An arginine stood out on the surface of the target, a TfoX N-terminal domain-containing protein from Acetobacteraceae. It carried a positive charge on a helix otherwise lined with acidic and nonpolar side chains, and the starting antibody Fv reached it with both its heavy chain (HC) and its light chain (LC). All structures and effects on binding described here are a model's predictions, plausible guesses that were not measured.

The target sequence was: MRQPDRLADLVVELLDPLGPVSARRMFGGVGLFHRGLMFGLIVRDELFLKAGAANLAAFEAAGEAAFSYETRTGTHTLRSYWRCPPDLLDDGETFRDWARKAIEAATEASRAKPKAPRRRATGP

The starting design was: VH: DVQLVESGGGLVQPGGSRKLSCSASGFTFSSSSMHWVRQAPEKGLEWVAYIGSGGDSKYYADTVKGRFTISRDDPKNTLFLQMTSLRSEDTAMYYCVRIGVTKSGEEVFFWGQGTTLTVSS VL: DIVMTQATSSVPVTPGESVSISCRSSKSLRLYGSYLFLYWFLQRPGQSPQLLIYRGSKRASGVPDRFSGSGSGTAFTLTISRLEAEDVGVYYCMQDLESPVTFGAGTKLELK

A model of the two together, with the target as the first chain:
């Protein structure tokens, strides 16, 4: 059985110049984290990166697809995670550029959730 | 420069125990997977054990399962191999090995100088 | 486990000749596009192994261009052109696709 650790080890080492990147085993795969935010996912020996408005077109231009998976409630597509072109792993600088944009997308997504408007406190 | 320095070998009686150490420097140890590889006298290379970054994943050759335990102390940049129930066929040079990549994506292997374990009455 | 087979255990060689060393795996070592998890090492007498070729065909830094690797998912060849006396030693193929990592039994090149 293919072990996801080898691909995860490669990715973590390639991304070392971006600062603290960690891999955590998760049910069904390996999550890749930067400063507590997941920006990558390894499932079934394939790498997926977080996509947002700024980087999604690059995945489409490369002919890649969004990740989908099965749960007890049915098939889900994680439309914000797209397959990383495999050839990028042969080019560490280009790969880091794609990973940086994925980290930016994860950061944007974490800020984009609506928050209740903060009410102005009434003073005396 | 990457350095891997093994220690803890020597003469041990069959059935005995021994803990090997590997001191690492020159790379981010905590982000690296690490391996033990051994070579019996006049024989080929045999992989022994693997430990992933963070220590969550450990794998062993069938020949050592249940007798050997790989571990790491990331704050001290040290890799370990605890060996128990030693047999004469465990006699070998033991190498600490890092498999990594450069910034450009070149894969690299770093081998220590090895430490010799001799299991003999 | 993935079995790595080097059928030839020893090859007598003469400097200046070309020689090829074969290796087979019991399972395809290709994964994730075109990644090939196949490696070649040279162990000279009294030394630790030295990486020559990674990913089946890429030369490690500092390795002379007379060394080349080729192959597909299960059959691999290391070729040494214009062999030099310093190239004698034992050559191992290795897979790092799955645990356990496995090596071929080695092919020894020795001067005639």
């Amino acid at each position: 059985m293919r072990q996801p650790d080898r691909l995860a080890d490669l990715v973590v080492e390639l991304l070392d110049p971006l600062g603290p990147v960690s891999a955590r085993r998760m049910f069904g795969g390996v999550g890749l984290f930067h400063r507590g935010l997941m920006f990558g996912l390894i499932v079934r020996d394939e790498l997926f990166l977080k996509a947002g408005a700024a980087n999604l077109a690059a995945f489409e231009a490369a002919g890649e697809a969004a990740f989908s998976y099965e749960t007890r409630t049915g098939t889900h597509t994680l439309r914000s995670y797209w397959r990383c072109p495999p050839d990028l792993l042969d080019d560490g600088e280009t790969f880091r550029d794609w990973a940086r944009k994925a980290i930016e997308a994860a950061t944007e997504a974490s800020r984009a959730k609506p928050k209740a408007p903060r009410r102005r406190a009434t003073g005396p | 420069d990457v350095q891997l320095v093994e220690s803890g070998g020597g003469l041990v009686q069959p059935g005995g125990s021994r803990k090997l150490s590997c001191s690492a420097s020159g790379f981010t140890f905590s982000s690296s997977s690490m391996h033990w590889v051994r070579q019996a006298p006049e024989k080929g290379l045999e992989w022994v054990a693997y430990i992933g970054s963070g220590g969550d994943s450990k794998y062993y050759a069938d020949t050592v399962k249940g007798r050997f335990t790989i571990s790491r102390d990331d704050p001290k940049n040290t890799l370990f191999l605890q060996m128990t129930s030693l047999r004469s066929e465990d006699t070998a040079m033991y190498y600490c090995v890092r498999i990594g990549v450069t910034k450009s994506g070149e894969e690299v292997f770093f081998w220590g100088q090895g430490t010799t374990l001799t299991v003999s009455s | 486990d993935i079995v790595m087979t080097q059928a030839t255990s020893s090859v007598p060689v003469t400097p200046g000749e070309s020689v090829s060393i074969s290796c087979r795996s019991s399972k395809s070592l290709r994964l994730y596009g075109s990644y090939l998890f196949l490696y070649w090492f040279l162990q000279r007498p009294g030394q630790s192994p030295q990486l020559l070729i990674y990913r089946g065909s890429k030369r490690a830094s500092g390795v002379p261009d007379r060394f080349s690797g080729s192959g597909s998912g299960t059959a691999f060849t290391l070729t040494i052109s214009r062999l030099e006396a310093e190239d004698v030693g034992v050559y191992y193929c290795m897979q790092d696709l799955e645990s356990p990592v496995t090596f071929g039994a080695g092919t020894k090149l020795e001067l005639k």

Numbering runs sequentially along each chain, not by an antibody scheme, and residues without HC or LC belong to the target. The arginine, R6, formed salt bridges with HC E107 and LC D96. Each trial made one change to the current lead, initially the starting design.

Trial 1 made LC F37G in CDR-L1, removing a ring that lay against target R6. In essence, the change moved predicted binding neither up nor down, and it was not kept. Glycine made no lasting contact with the target, and several contacts elsewhere shifted. The remaining partners of R6 probably held it well enough without the ring.

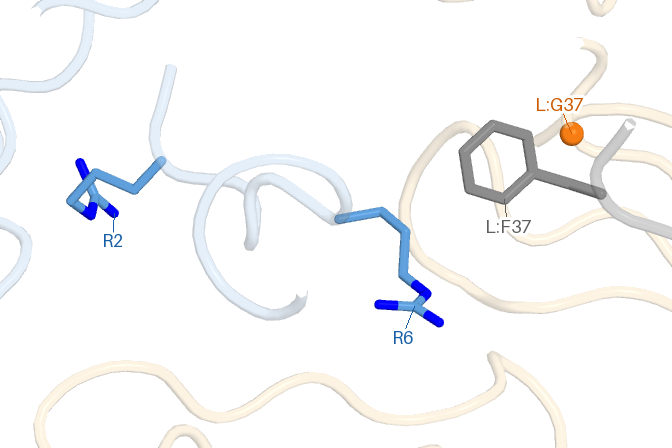
LC F37G is shown with the old side chain in gray, the new residue in orange and target R2 and R6 in blue. Each close-up shows one of several predicted models, with close polar atoms joined by dashes; the text follows the consensus of the predictions, so the two can differ.

Trial 2 made HC S57W in CDR-H2, where serine formed a hydrogen bond to target D5. The predicted verdict on this variant was beneficial, and it became the current lead. Tryptophan packed against D5, A8, R25 and V30. Its broad indole ring spanned the helix and the neighbouring strands, probably burying enough surface to outweigh the loss of the serine's hydrogen bond and of that between LC Y39 and R6.

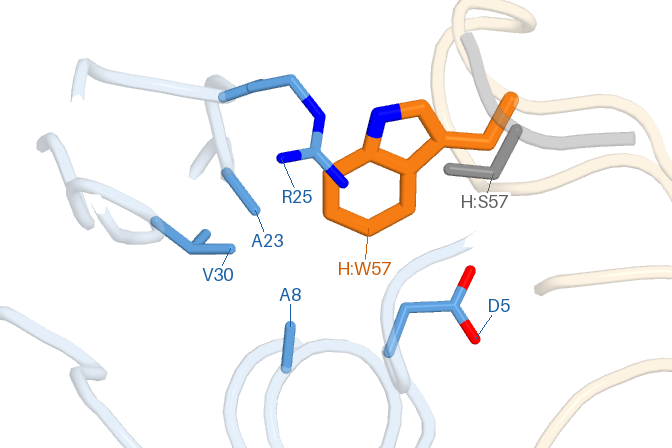
HC S57W is shown with target D5, A8, A23, R25 and V30.

Trial 3 made LC E98D in CDR-L3, shortening an acidic side chain that only grazed target R2. With this change, the current lead was expected to be matched as a binder, so glutamate stayed. Aspartate rested against Q3, while HC Y50 lost packing on D9 and HC V101 lost a backbone hydrogen bond to E13. Exchanging similar acids beside the target's terminal loop apparently mattered little.

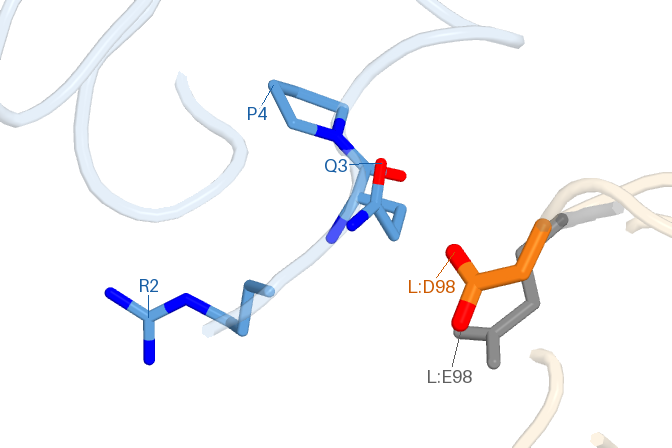
LC E98D is shown with target R2, Q3 and P4.

Trial 4 made LC L31I in CDR-L1, where leucine leaned on target D45. Against the current lead, the variant was predicted to win on binding, and the change was carried forward. Isoleucine also leaned on D45, and LC Y35 lost its packing against D90, so the contacts did not explain the gain. Branching nearer the backbone may have suited the shape of the loop.

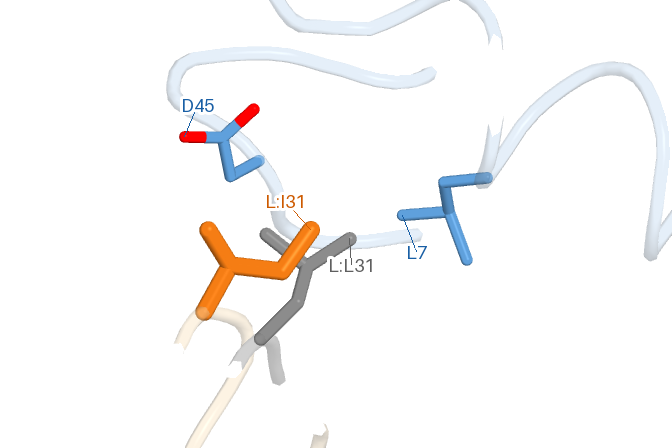
LC L31I is shown with target L7 and D45.

Trial 5 made HC S32Y in CDR-H1, where serine lay just within reach of target E13. Once tyrosine was in the sequence, predicted affinity was lower, and serine was retained. The ring packed against E13, but the salt bridge from HC R98 to that glutamate disappeared, as did the backbone hydrogen bond between HC S104 and G92. The added bulk probably disturbed a charge pair worth more than the new packing.

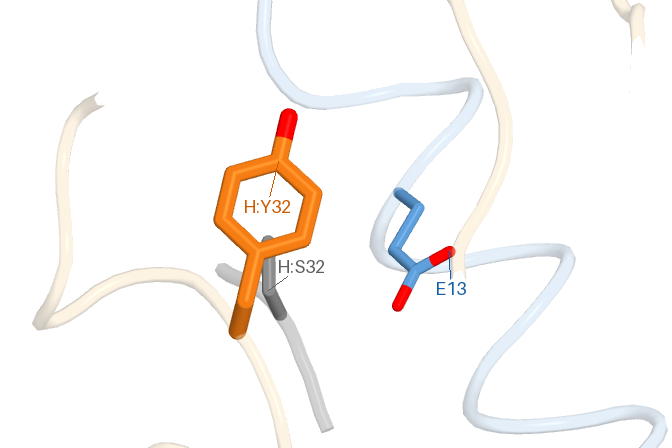
HC S32Y is shown with target E13.

Trial 6 made LC Y35I in CDR-L1, where tyrosine touched target L89 and hydrogen-bonded to D90. The change pushed predicted binding upward and joined the current lead. Isoleucine kept the L89 contact without the hydrogen bond. Elsewhere, LC L97 gained packing on R2, while the contacts of HC S31 with D16 and HC V101 with L10 lapsed. A compact nonpolar side chain may have suited L89 better, and an exposed hydrogen bond often adds little because water competes for it.

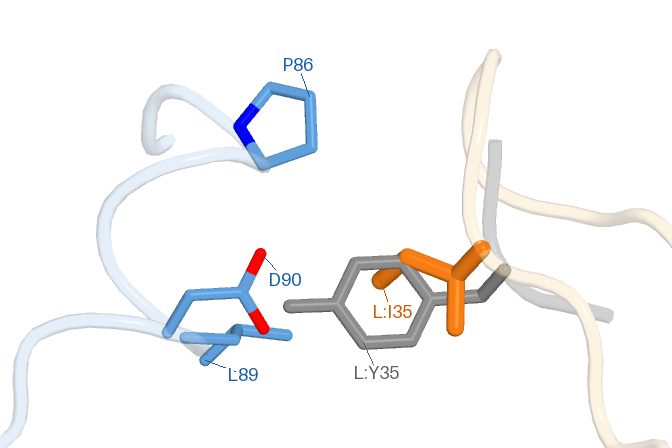
LC Y35I is shown with target P86, L89 and D90.

Trial 7 made LC Y32F in CDR-L1. This tyrosine nestled among target L7, E46, L47, R83, P86 and L89 and hydrogen-bonded to the backbone of L47 and C84. With the hydroxyl removed, the current lead was expected to remain the better binder, and the change was dropped. Phenylalanine occupied much the same pocket but lost the hydrogen bonds and the L7 contact. The hydroxyl probably mattered because sheltered backbone groups are costly to leave without a partner.

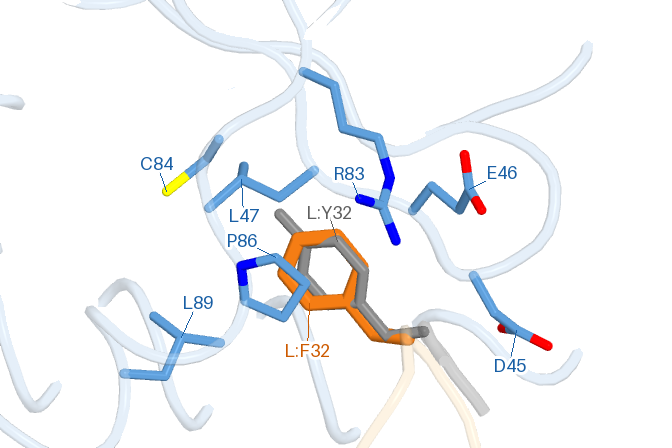
LC Y32F is shown with target E46, L47, R83, C84, P86 and L89.

Trial 8 made HC S33N in CDR-H1, replacing a serine that hydrogen-bonded to target D9. The computed verdict was detrimental, so serine stayed. Asparagine scarcely met D9, HC S32 lost its hydrogen bond to E13, and HC Y59 lost its hold on D5. Although an amide can also donate hydrogen bonds, its greater length probably placed the donor poorly.

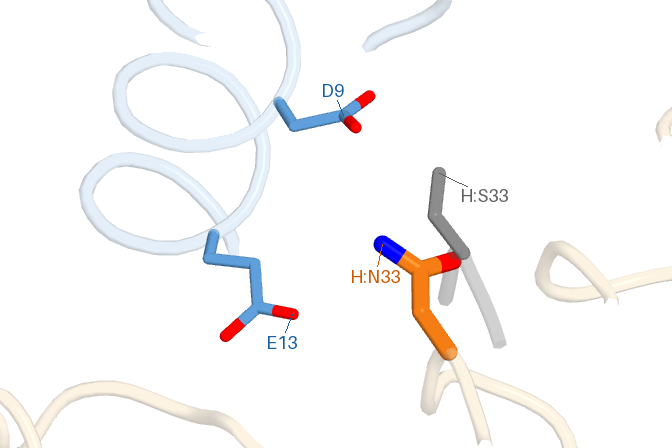
HC S33N is shown with target D9 and E13.

Trial 9 made LC P100S in CDR-L3, at a proline with no consistent target contact. Against the current lead, the variant was predicted to tie on binding, and it was set aside. Serine likewise stayed clear of the target, and the salt bridge between LC E98 and R2 was lost. Neither proline's rigidity nor that peripheral charge pair seemed essential.

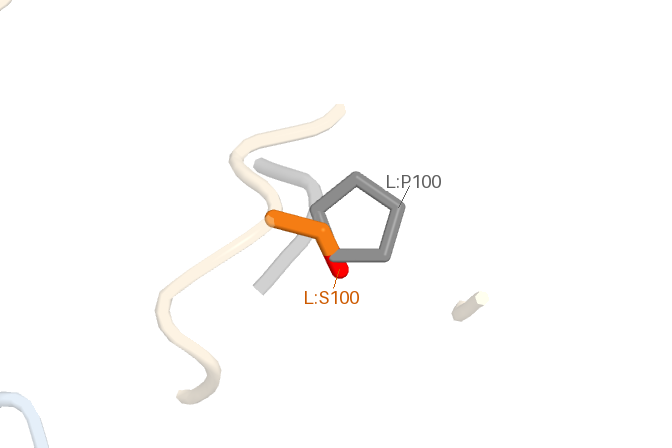
LC P100S is shown with no target residue near enough to be drawn.

Trial 10 made HC G100M in CDR-H3, where glycine only brushed target E13. With methionine in place, predicted affinity was much lower, and the change was rejected. The new side chain found no stable contact, and the antibody shifted on the target. Hydrogen bonds from HC S32 to E13, HC S33 to D9 and HC Y59 to D5 were lost, despite new contacts with M1 and R6. Glycine probably allowed a close approach or a backbone conformation that methionine could not.

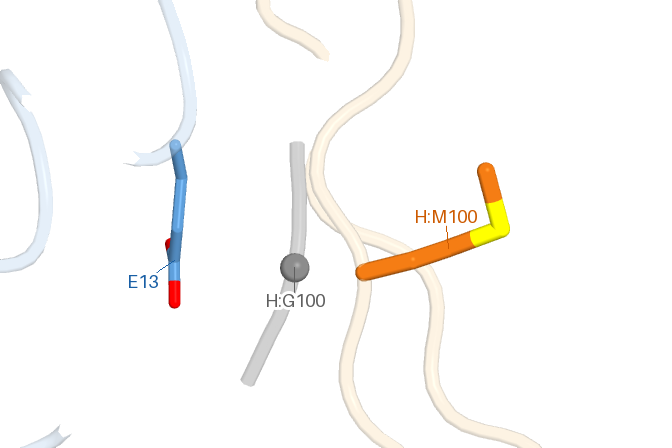
HC G100M is shown with target E13.

Trial 11 made HC S104A in CDR-H3, where the serine's backbone hydrogen-bonded to the backbone of target G92. The change left predicted binding essentially where it was and was not adopted. Alanine made the same bond. Because the interaction ran through main-chain atoms, the hydroxyl was apparently dispensable.

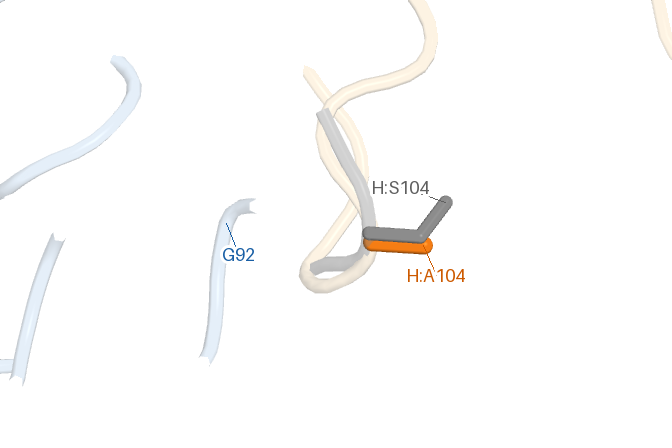
HC S104A is shown with target G92.

Trial 12 made HC S32F in CDR-H1, where serine in the current lead hydrogen-bonded to target E13. The variant was assessed as detrimental to predicted binding and was discarded. Phenylalanine lay against E13, and contacts appeared elsewhere with P4 and D90, but HC Y59 left D5 and the salt bridge from HC R98 to E13 broke. Tyrosine had cost the same bridge, which suggested that ring bulk was the shared problem.

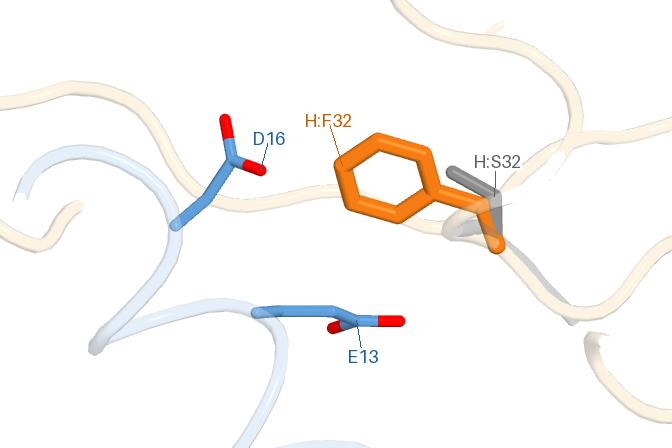
HC S32F is shown with target E13 and D16.

Trial 13 made LC Y32L, replacing the CDR-L1 tyrosine that filled the pocket and bonded to the backbone of target L47 and C84. Set beside this variant, the current lead was predicted to be by far the better binder, and it stood. Leucine touched only L7, D45 and E46. The bond from HC S104 to G92 and the salt bridge from LC K58 to D90 also vanished. Since phenylalanine had fared less badly, the reach and flat face of the ring probably mattered in addition to the hydroxyl.

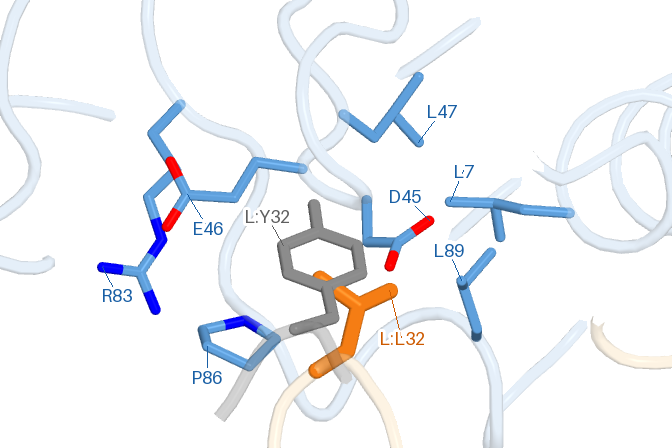
LC Y32L is shown with target L7, D45, E46, L47, R83, P86 and L89.

Trial 14 made LC Y32R, putting a positive charge where tyrosine had packed against target E46 and the rest of the pocket. Against the current lead, the variant was predicted to lose heavily on binding, and tyrosine remained. Arginine formed a salt bridge with E46 but gave up the other pocket contacts, while LC Y39 lost R6 and LC K58 lost D90. A charge pair apparently could not replace a ring fitted against largely nonpolar walls.

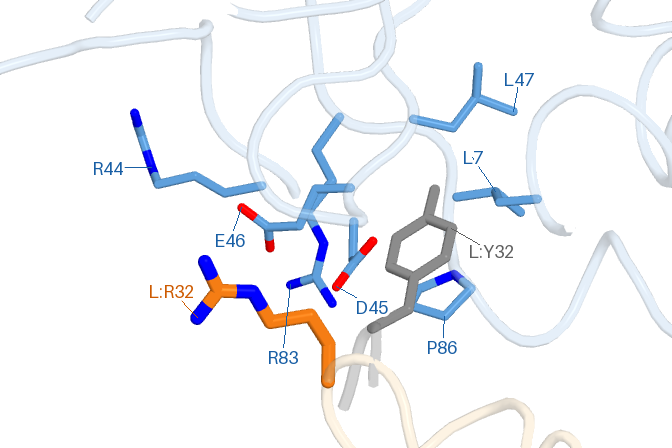
LC Y32R is shown with target L7, R44, D45, E46, L47, R83 and P86.

Trial 15 made LC I31Y in CDR-L1, where isoleucine rested on target D45. Once tyrosine occupied the position, computed affinity was far lower, and isoleucine was kept. The ring touched Q3, L7 and D45, and the residue hydrogen-bonded to the Q3 backbone, but LC Y32 lost packing on R83 and LC L97 on R2. The larger side chain may have won its own contacts by unsettling its neighbours.

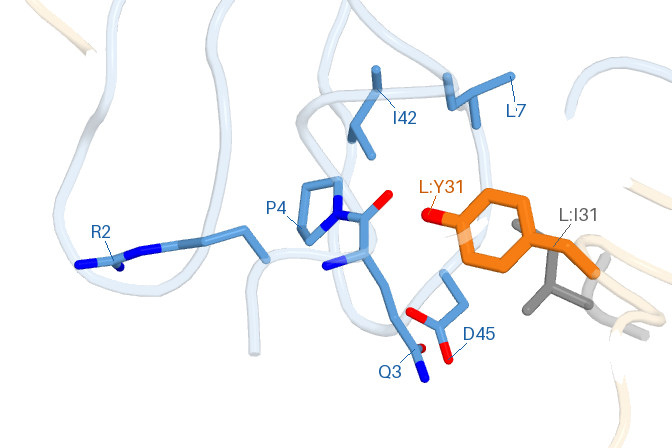
LC I31Y is shown with target R2, Q3, P4, L7, I42 and D45.

Trial 16 made HC Y50W in CDR-H2, where tyrosine hydrogen-bonded to target D9. The change pushed modelled binding downward and was not retained. Tryptophan made only glancing contact with D9, and HC Y59 lost its hydrogen bond and packing with D5. The wider ring probably could not put a donor where the tyrosine hydroxyl had been.

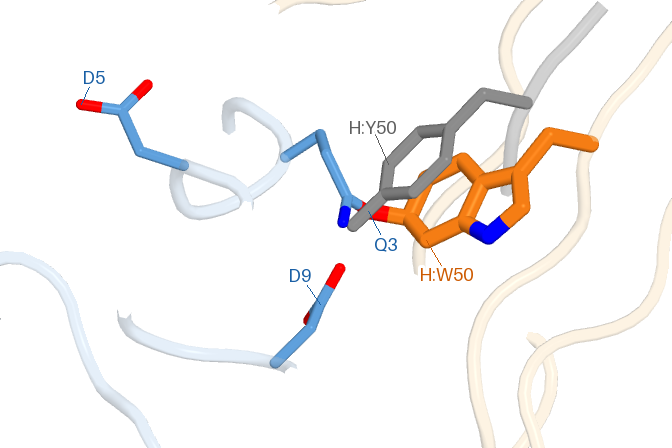
HC Y50W is shown with target Q3, D5 and D9.

Trial 17 made LC I31T, exchanging the CDR-L1 isoleucine that lay against target D45 for a smaller, polar residue. The predicted verdict was detrimental, and the current lead was unchanged. Threonine hardly reached D45, and LC L97 lost packing on R2. Threonine branches as isoleucine does, so branching alone seemed insufficient without nonpolar bulk of a suitable size.

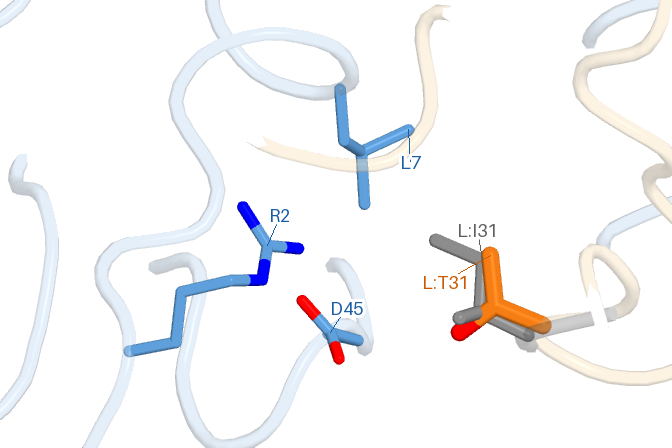
LC I31T is shown with target R2, L7 and D45.

The best design overall combined HC S57W with LC L31I/Y35I. It was predicted to bind far better than the starting design, and its interface was modelled with confidence.

Its sequence was: VH: DVQLVESGGGLVQPGGSRKLSCSASGFTFSSSSMHWVRQAPEKGLEWVAYIGSGGDWKYYADTVKGRFTISRDDPKNTLFLQMTSLRSEDTAMYYCVRIGVTKSGEEVFFWGQGTTLTVSS VL: DIVMTQATSSVPVTPGESVSISCRSSKSLRIYGSILFLYWFLQRPGQSPQLLIYRGSKRASGVPDRFSGSGSGTAFTLTISRLEAEDVGVYYCMQDLESPVTFGAGTKLELK

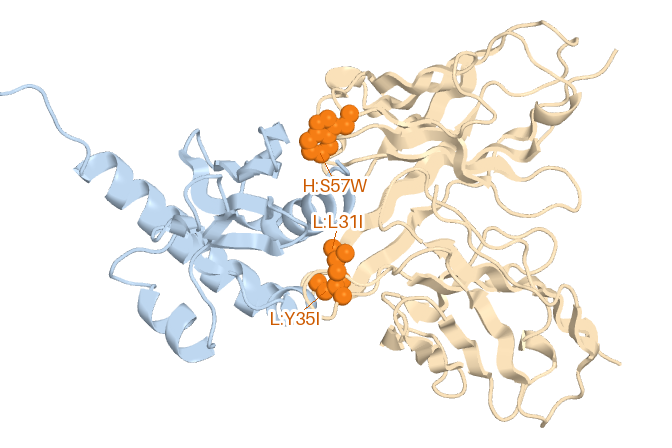
The final complex is shown with the target in pale blue, the binder in pale orange and the side chains of HC S57W and LC L31I/Y35I as orange spheres.

On the light chain, the predictions favored a tyrosine anchor, LC Y32, with its ring in the pocket around target L7, L47, P86 and L89 and its hydroxyl against the target backbone. Removing the hydroxyl weakened predicted binding, and leucine or arginine weakened it greatly. Nearby, medium-sized nonpolar side chains were preferred: LC I31 against D45 and LC I35 against L89.

On the heavy chain, the predictions favored a large aromatic, HC W57, over target D5, R25 and V30. The acidic helix called instead for closely placed polar groups, with HC S33 and HC Y50 bonding to D9, HC S32 and HC R98 engaging E13, and HC G100 apparently leaving room for the approach. The salt bridges from HC E107 and LC D96 to R6 were present in the final model, although no trial tested them. LC F37, LC E98, LC P100 and HC S104 each tolerated the one substitution tried.

The changes to avoid, according to the predictions, were added bulk beside D9 and E13, an aromatic or small polar replacement for LC I31, and any exchange of the pocket tyrosine, even one that offered a new salt bridge.